# Nanobody variants against a Bacteroidota acylphosphatase

The target is an acylphosphatase from Bacteroidota, a small enzyme that hydrolyses acyl phosphates. The site in question spans several strands and loops and one helix residue.

Target sequence: MPTIHLLIKGIVQGVYYRASAKEQADRLHLTGWVRNTPEGYVEITATGEAAALDKFIAWCRQGPSRAIVSEVESRPLPETRFEDFAIRRG

Starting nanobody (VHH): ELQLVESGGGLVQAGGSLTVSCAASGFTFSDYVQHWSRQAPGKERELVATIGRGGTTSYADTVKGRFTISRDNAKNTLYLQMNSLKPEDTAMYYCARPDDDDEDYLYWGQGTQVTVSG

Predicted complex (target, then binder):
């Protein structure tokens, strides 16, 4: 199953982005993690079926209602398996 | 004790400029992403600008090109330079940082009022 890296740019911290992303990833049966970055962005690694990843990326471009997403950078990673989709904290 | 204290608000005419600042104490300011938010009368609080630990900035579309967020880590101070002010920029302005226990929450200051007439 493919693994992707996402970098979510904009005003995306402090708007429940990580909690909302986990909720979406769990519904799509994705595994991986989400974290806040020092730059003020959100970073995601996600593994799952390609169609589910496409839906997830589409959601990430919008985010939760209070988020202002200016850009989503996506790149493939070597396949990596995770047990769940986890929120990582600083 | 953790504190965020905004200052520099006031009354300004449309088209004018104003800088608000936020003095931080009781934590290591340079370790945190910092935000400016605002709440206009009858509206929900909205984030307008974010600055990362290394100075990376992001803005809401409604203020982009007019507002500039900056930080001075040596003085533990966050700034918002507001240019080309419009009546719709009238709001209470708050600085904020992520909460230590749950980074999806923000710790907020008391706010400083900006009123744009005209």

Numbering runs sequentially along each chain, without an antibody scheme. All structures and outcomes here are computed, and none has been confirmed by experiment. Each step makes one or two swaps in the reference, the best nanobody so far.

## Step 1: G52→L

What happens when leucine replaces this CDR2 glycine?

Result: The swap is predicted to weaken binding sharply. G52 grazes target P38, E39 and G40, whereas the leucine variant has no reliable placement on the target. There is probably little room for a side chain.

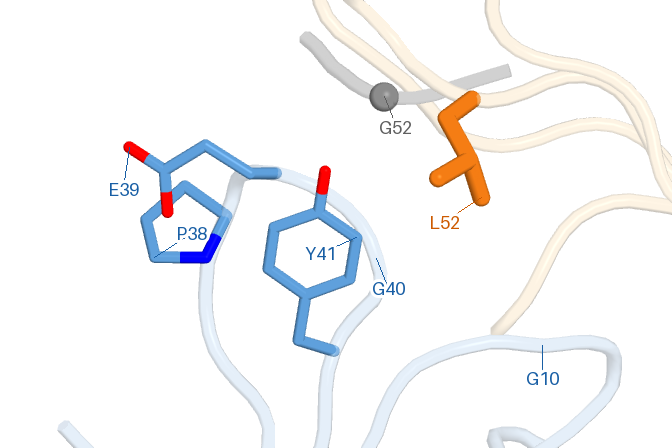
G52→L near target P38, E39 and G40, with the old residue gray, the new one orange and target residues blue. Throughout, dashed lines are the polar contacts of just the one model drawn; the text follows the consensus of the predictions, so the two can differ.

## Step 2: D101→Q

How does a neutral glutamine compare with this CDR3 aspartate?

Result: It is predicted to strengthen binding, and Q101 enters the reference. D101 makes a backbone hydrogen bond with target R89, while Q101 only brushes that residue, so the contacts do not explain the gain.

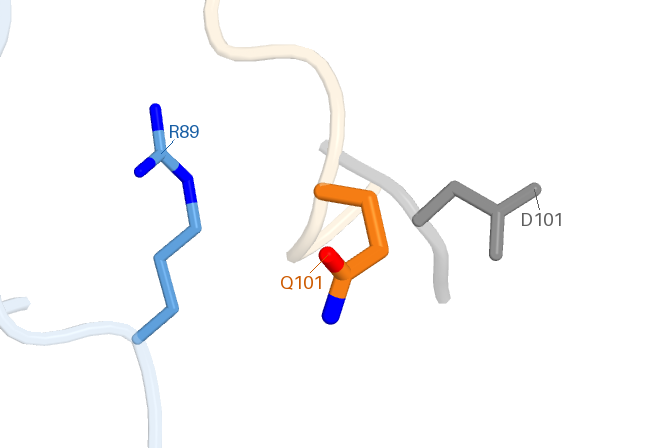
D101→Q beside target R89.

## Step 3: L106→F

Does an aromatic ring suit this CDR3 position?

Result: Predicted binding is much weaker, and the reference stands. Both side chains rest against target G14, leaving the loss unexplained by contacts.

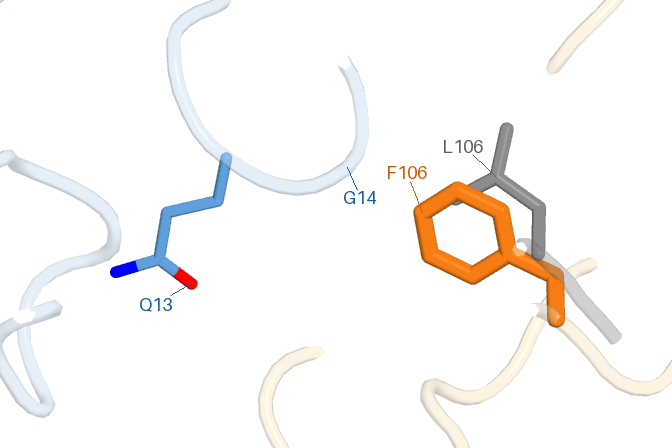
L106→F near target Q13 and G14.

## Step 4: D99→E and L106→Y

What do a longer acid and a tyrosine do together in CDR3?

Result: The pair is predicted to weaken binding and is dropped. Unlike D99, E99 just reaches target R18. Y106 keeps leucine's packing on target G14 and hydrogen-bonds to the Q13 and G14 backbone. Binder D100 also gains bonds to target R18 and N36, and binder Q101 packs against target R89. Added contacts evidently need not improve a design.

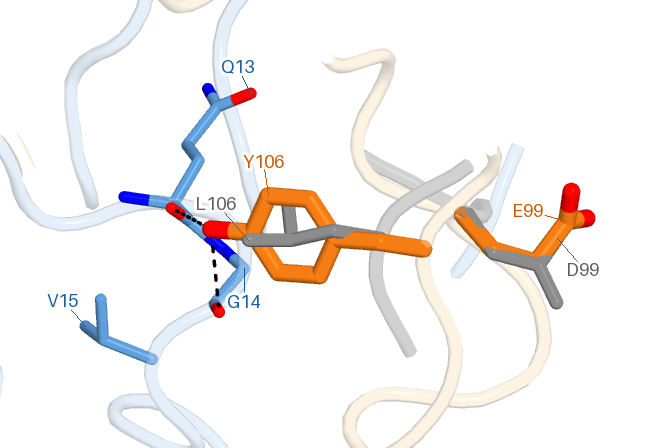
L106→Y and D99→E, with target Q13, G14 and V15.

## Step 5: V33→Y

How does tyrosine fare in place of this CDR1 valine?

Result: It is expected to weaken binding greatly. V33 sits against target G40, and with tyrosine no convincing complex emerges. The ring may be too large for this close approach.

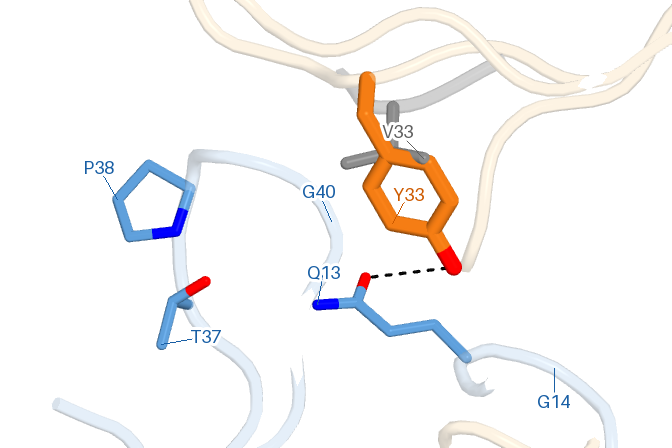
V33→Y near target Q13, G14, T37, P38 and G40.

## Step 6: G52→S and L106→V

What follows from serine in CDR2 and valine in CDR3?

Result: Modelled binding weakens severely. The nanobody loses its defined position, in which G52 lies by target P38 to G40 and L106 meets target G14. Crowding at 52 would fit step 1, but either swap could be responsible.

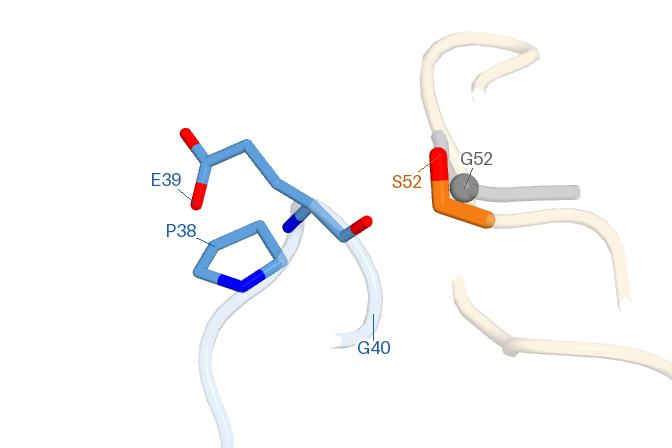
G52→S beside target P38, E39 and G40.

## Step 7: P98→F

What if this CDR3 proline becomes phenylalanine?

Result: The change is predicted to weaken binding markedly. P98 has no lasting target contact. F98 packs against target Q13, and binder D100 gains bonds to target R18, N36 and G90, but binder L106 leaves target G14. Proline may be holding the loop in a useful shape.

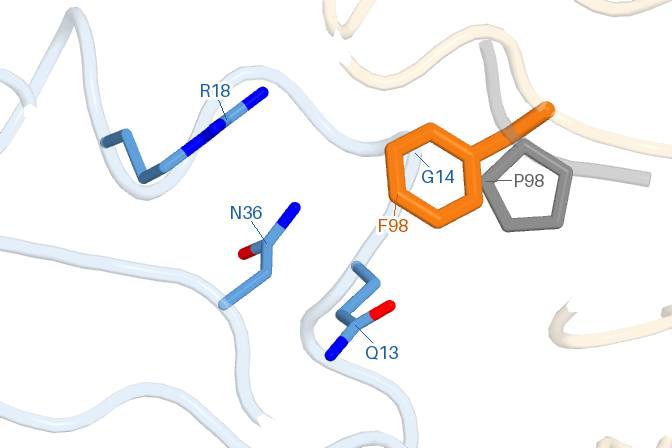
P98→F near target Q13, G14, R18 and N36.

## Step 8: Y59→W

How does a larger ring perform at this CDR2 position?

Result: Tryptophan is predicted to weaken binding, so Y59 stays. Tyrosine skims target I11, and tryptophan skims both I11 and I68. Such light contacts offer no clear cause.

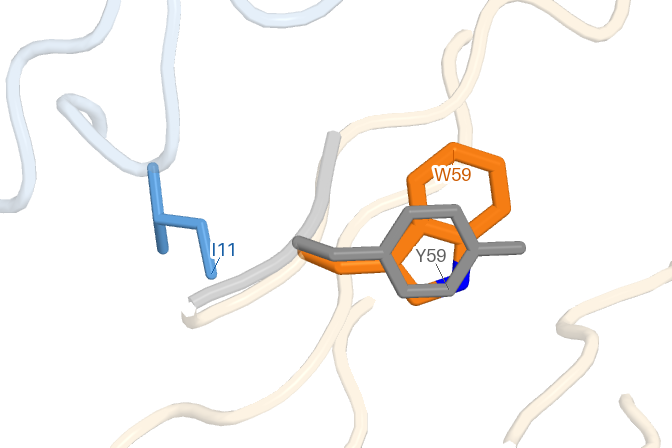
Y59→W beside target I11.

## Step 9: Y105→N and L106→F

What happens when these CDR3 neighbours change together?

Result: The pair is predicted to strengthen binding, and both join the reference. Neither Y105 nor N105 steadily touches the target. F106 rests on target G14 as leucine does, and binder D104 now packs there too. Only Y105→N separates this variant from step 3, so it makes the difference when F106 is present, perhaps by letting the loop accommodate the ring.

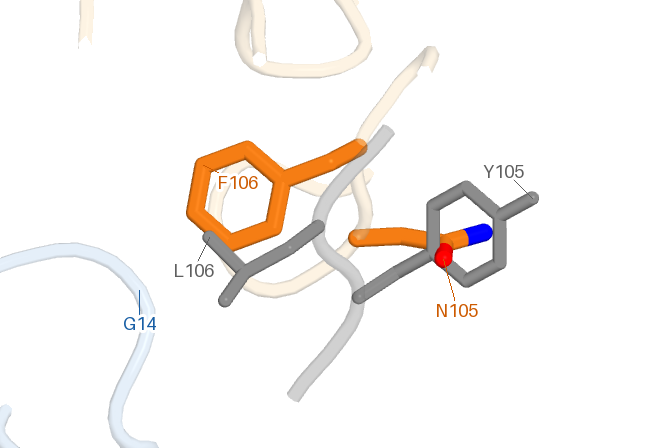
Y105→N and L106→F, with target G14.

## Step 10: D104→N

What is the effect of turning this CDR3 acid into its amide?

Result: Predicted binding weakens drastically. D104 hydrogen-bonds to the backbone of target G14, V15 and Y16, packs against G14 and Y16, and forms a salt bridge with R18. N104 retains only the Y16 packing. Binder E103 gains packing on target R18, but binder Q101 and E103 lose hydrogen bonds to target R89 and N36, respectively. Backbone NH groups beside an arginine probably call for a negative charge.

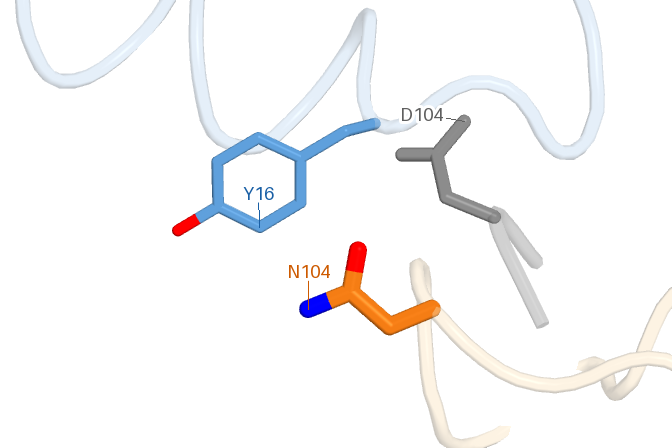
D104→N beside target Y16, with the old binder laid onto the new pose.

## Step 11: V33→I and S58→Y

How do larger side chains in CDR1 and CDR2 fare together?

Result: They are expected to weaken binding heavily. In the reference, V33 lies against target P38 and G40, and S58 against target G10. The variant cannot be placed with confidence. Both positions face glycines and may be cramped, though their effects cannot be separated.

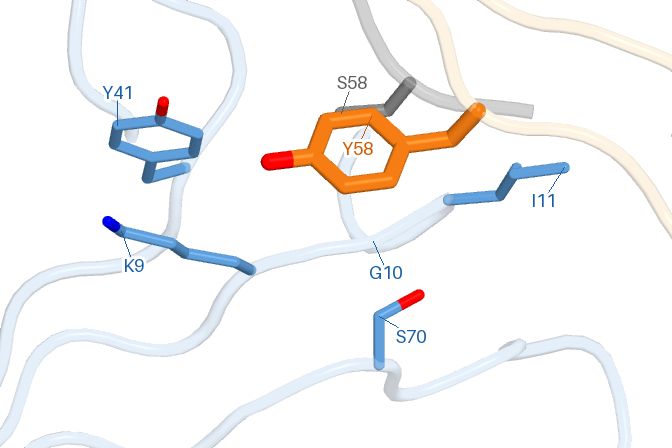
S58→Y near target K9, G10, I11, Y41 and S70.

## Step 12: V33→F and H35→Q

What do phenylalanine and glutamine bring to CDR1?

Result: Computed binding is far weaker. No dependable arrangement replaces the one with V33 on target P38 and G40 and H35 grazing target Q13. Excess bulk at 33 would agree with steps 5 and 11, although H35→Q may contribute.

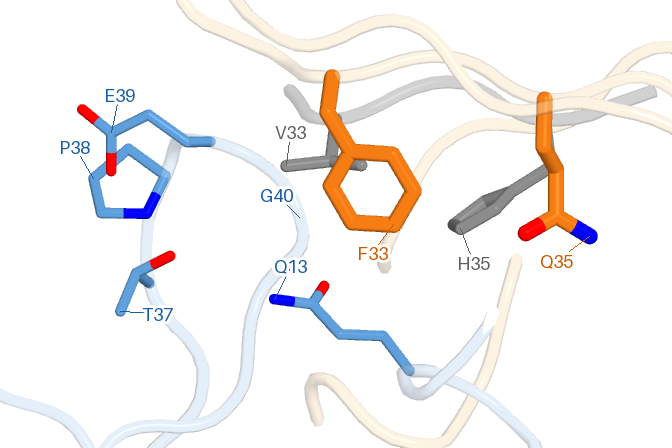
V33→F and H35→Q near target Q13 and T37 to G40.

## Step 13: Q34→M

What does methionine do in place of this CDR1 glutamine?

Result: It is predicted to strengthen binding, and M34 is carried into the reference. Neither residue has a steady target contact. This position usually points into the nanobody core, where a hydrophobic side chain might better support CDR1.

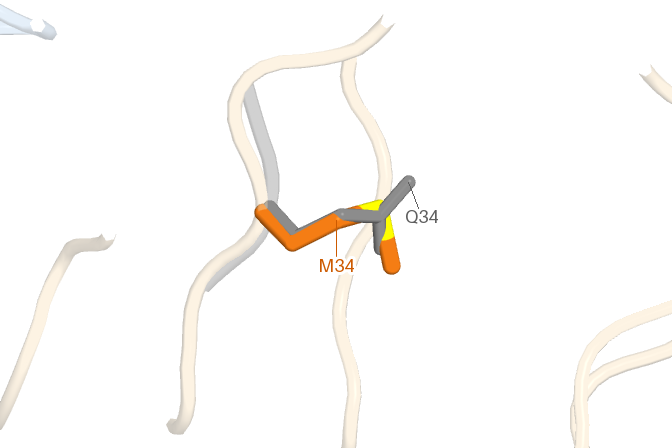
Q34→M, with no target residue close enough to be drawn.

## Step 14: D104→L

How does a hydrophobic side chain compare with this CDR3 aspartate?

Result: Leucine is predicted to weaken binding steeply. It keeps the packing on target Y16 but loses the backbone hydrogen bonds and the R18 salt bridge. Binder E103 again loses target N36 while packing on R18, and binder T56 leaves target E39. As in step 10, the missing carboxylate is the likely cause.

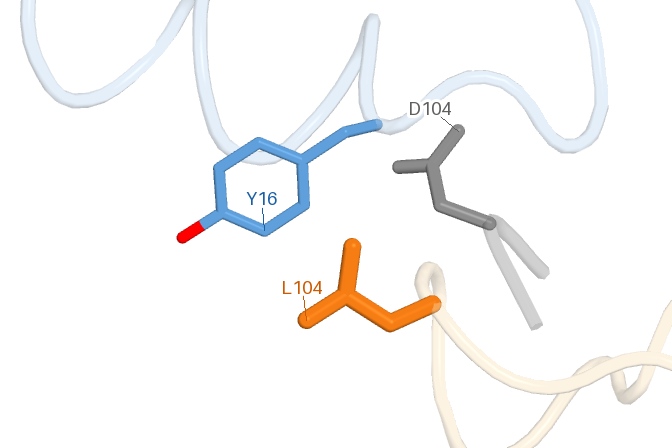
D104→L beside target Y16, with the old binder laid onto the new pose.

## Step 15: H35→R and Y59→R

What comes of placing arginines in CDR1 and CDR2?

Result: Together they greatly weaken predicted binding. R35 extends histidine's faint contact with target Q13 to G14 and V15, while R59 brushes target I11 but no longer S70. Binder T50 gains packing on target I11, but binder V33 loses target P38, and binder E44 loses its salt bridge to target R66. Added positive charge may suit this arginine-bearing site poorly.

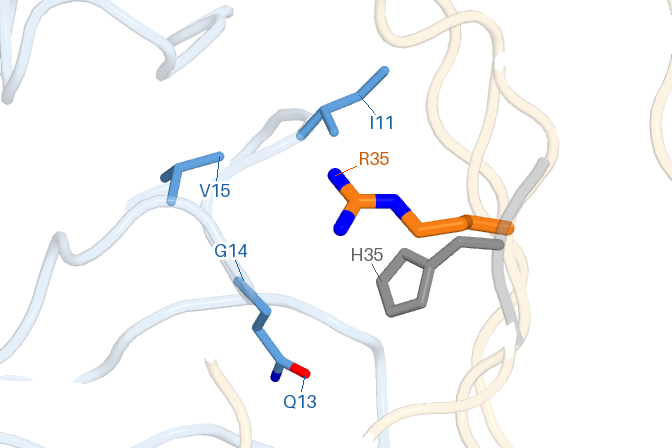
H35→R near target I11, Q13, G14 and V15.

## Step 16: S58→I and Y59→L

What if these adjacent CDR2 residues both become aliphatic?

Result: Binding is modelled as much weaker, with no trustworthy placement. In the reference, S58 fits against target G10, and Y59 lightly meets target I11 and S70. Isoleucine may crowd position 58, but neither swap is tested alone.

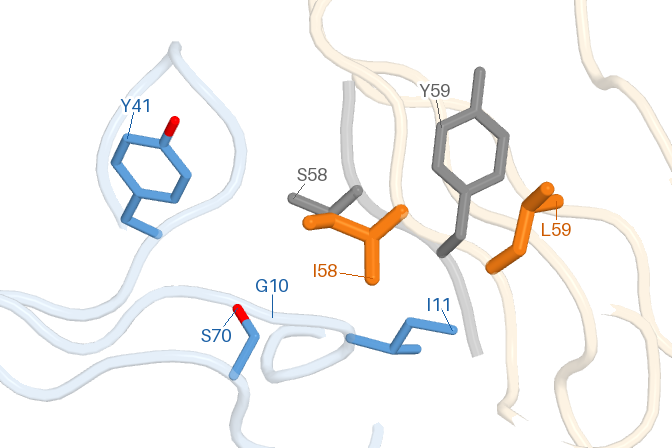
S58→I and Y59→L near target G10, I11, Y41 and S70.

## Step 17: E103→Y

How does tyrosine compare with this CDR3 glutamate?

Result: The swap is predicted to weaken binding sharply. E103 forms a salt bridge with target R18 and a hydrogen bond with N36, whereas Y103 merely grazes target R18 and R89. Binder T56 also loses target E39. A neutral ring apparently cannot replace those polar interactions.

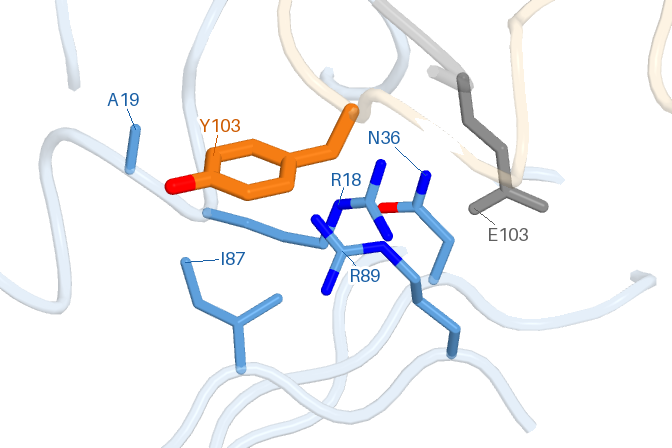
E103→Y near target R18, N36 and R89.

## The design with Q34→M, D101→Q, Y105→N and L106→F

The reference from step 13 ranks highest, with far stronger predicted binding than the start and a confidently modelled interface.

Final nanobody: ELQLVESGGGLVQAGGSLTVSCAASGFTFSDYVMHWSRQAPGKERELVATIGRGGTTSYADTVKGRFTISRDNAKNTLYLQMNSLKPEDTAMYYCARPDDQDEDNFYWGQGTQVTVSG

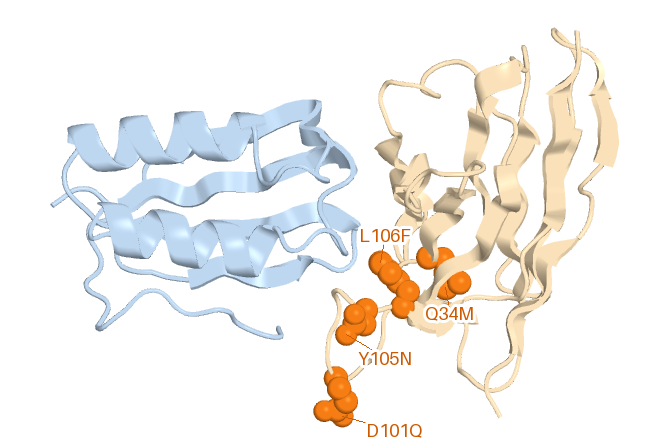
The whole final complex, with the target pale blue, the binder pale orange and side chains that differ from the start as orange spheres.

## What this target wants from a binder

The predictions favor two acids in CDR3: D104 against the target's G14 to Y16 backbone and R18, and E103 linking target R18 and N36. They also favor compact binder residues opposite the target's glycines: V33 and G52 near G40 and, less certainly, S58 on G10.

Binder E44 pairs with target R66, L47 packs against target I11, R53 bonds backbone to backbone with target P38, and T56 rests on target E39 and Y41. These positions are not varied, so their preferences remain open. F106 on target G14 is favored alongside N105, and M34, P98 and Q101 are preferred despite little direct contact.

The models argue against removing either key acid, adding bulk at 33 or 52, and placing F106 beside Y105. With less certainty, since the swaps come in pairs, they also disfavor enlarging 58 or putting arginines at 35 and 59.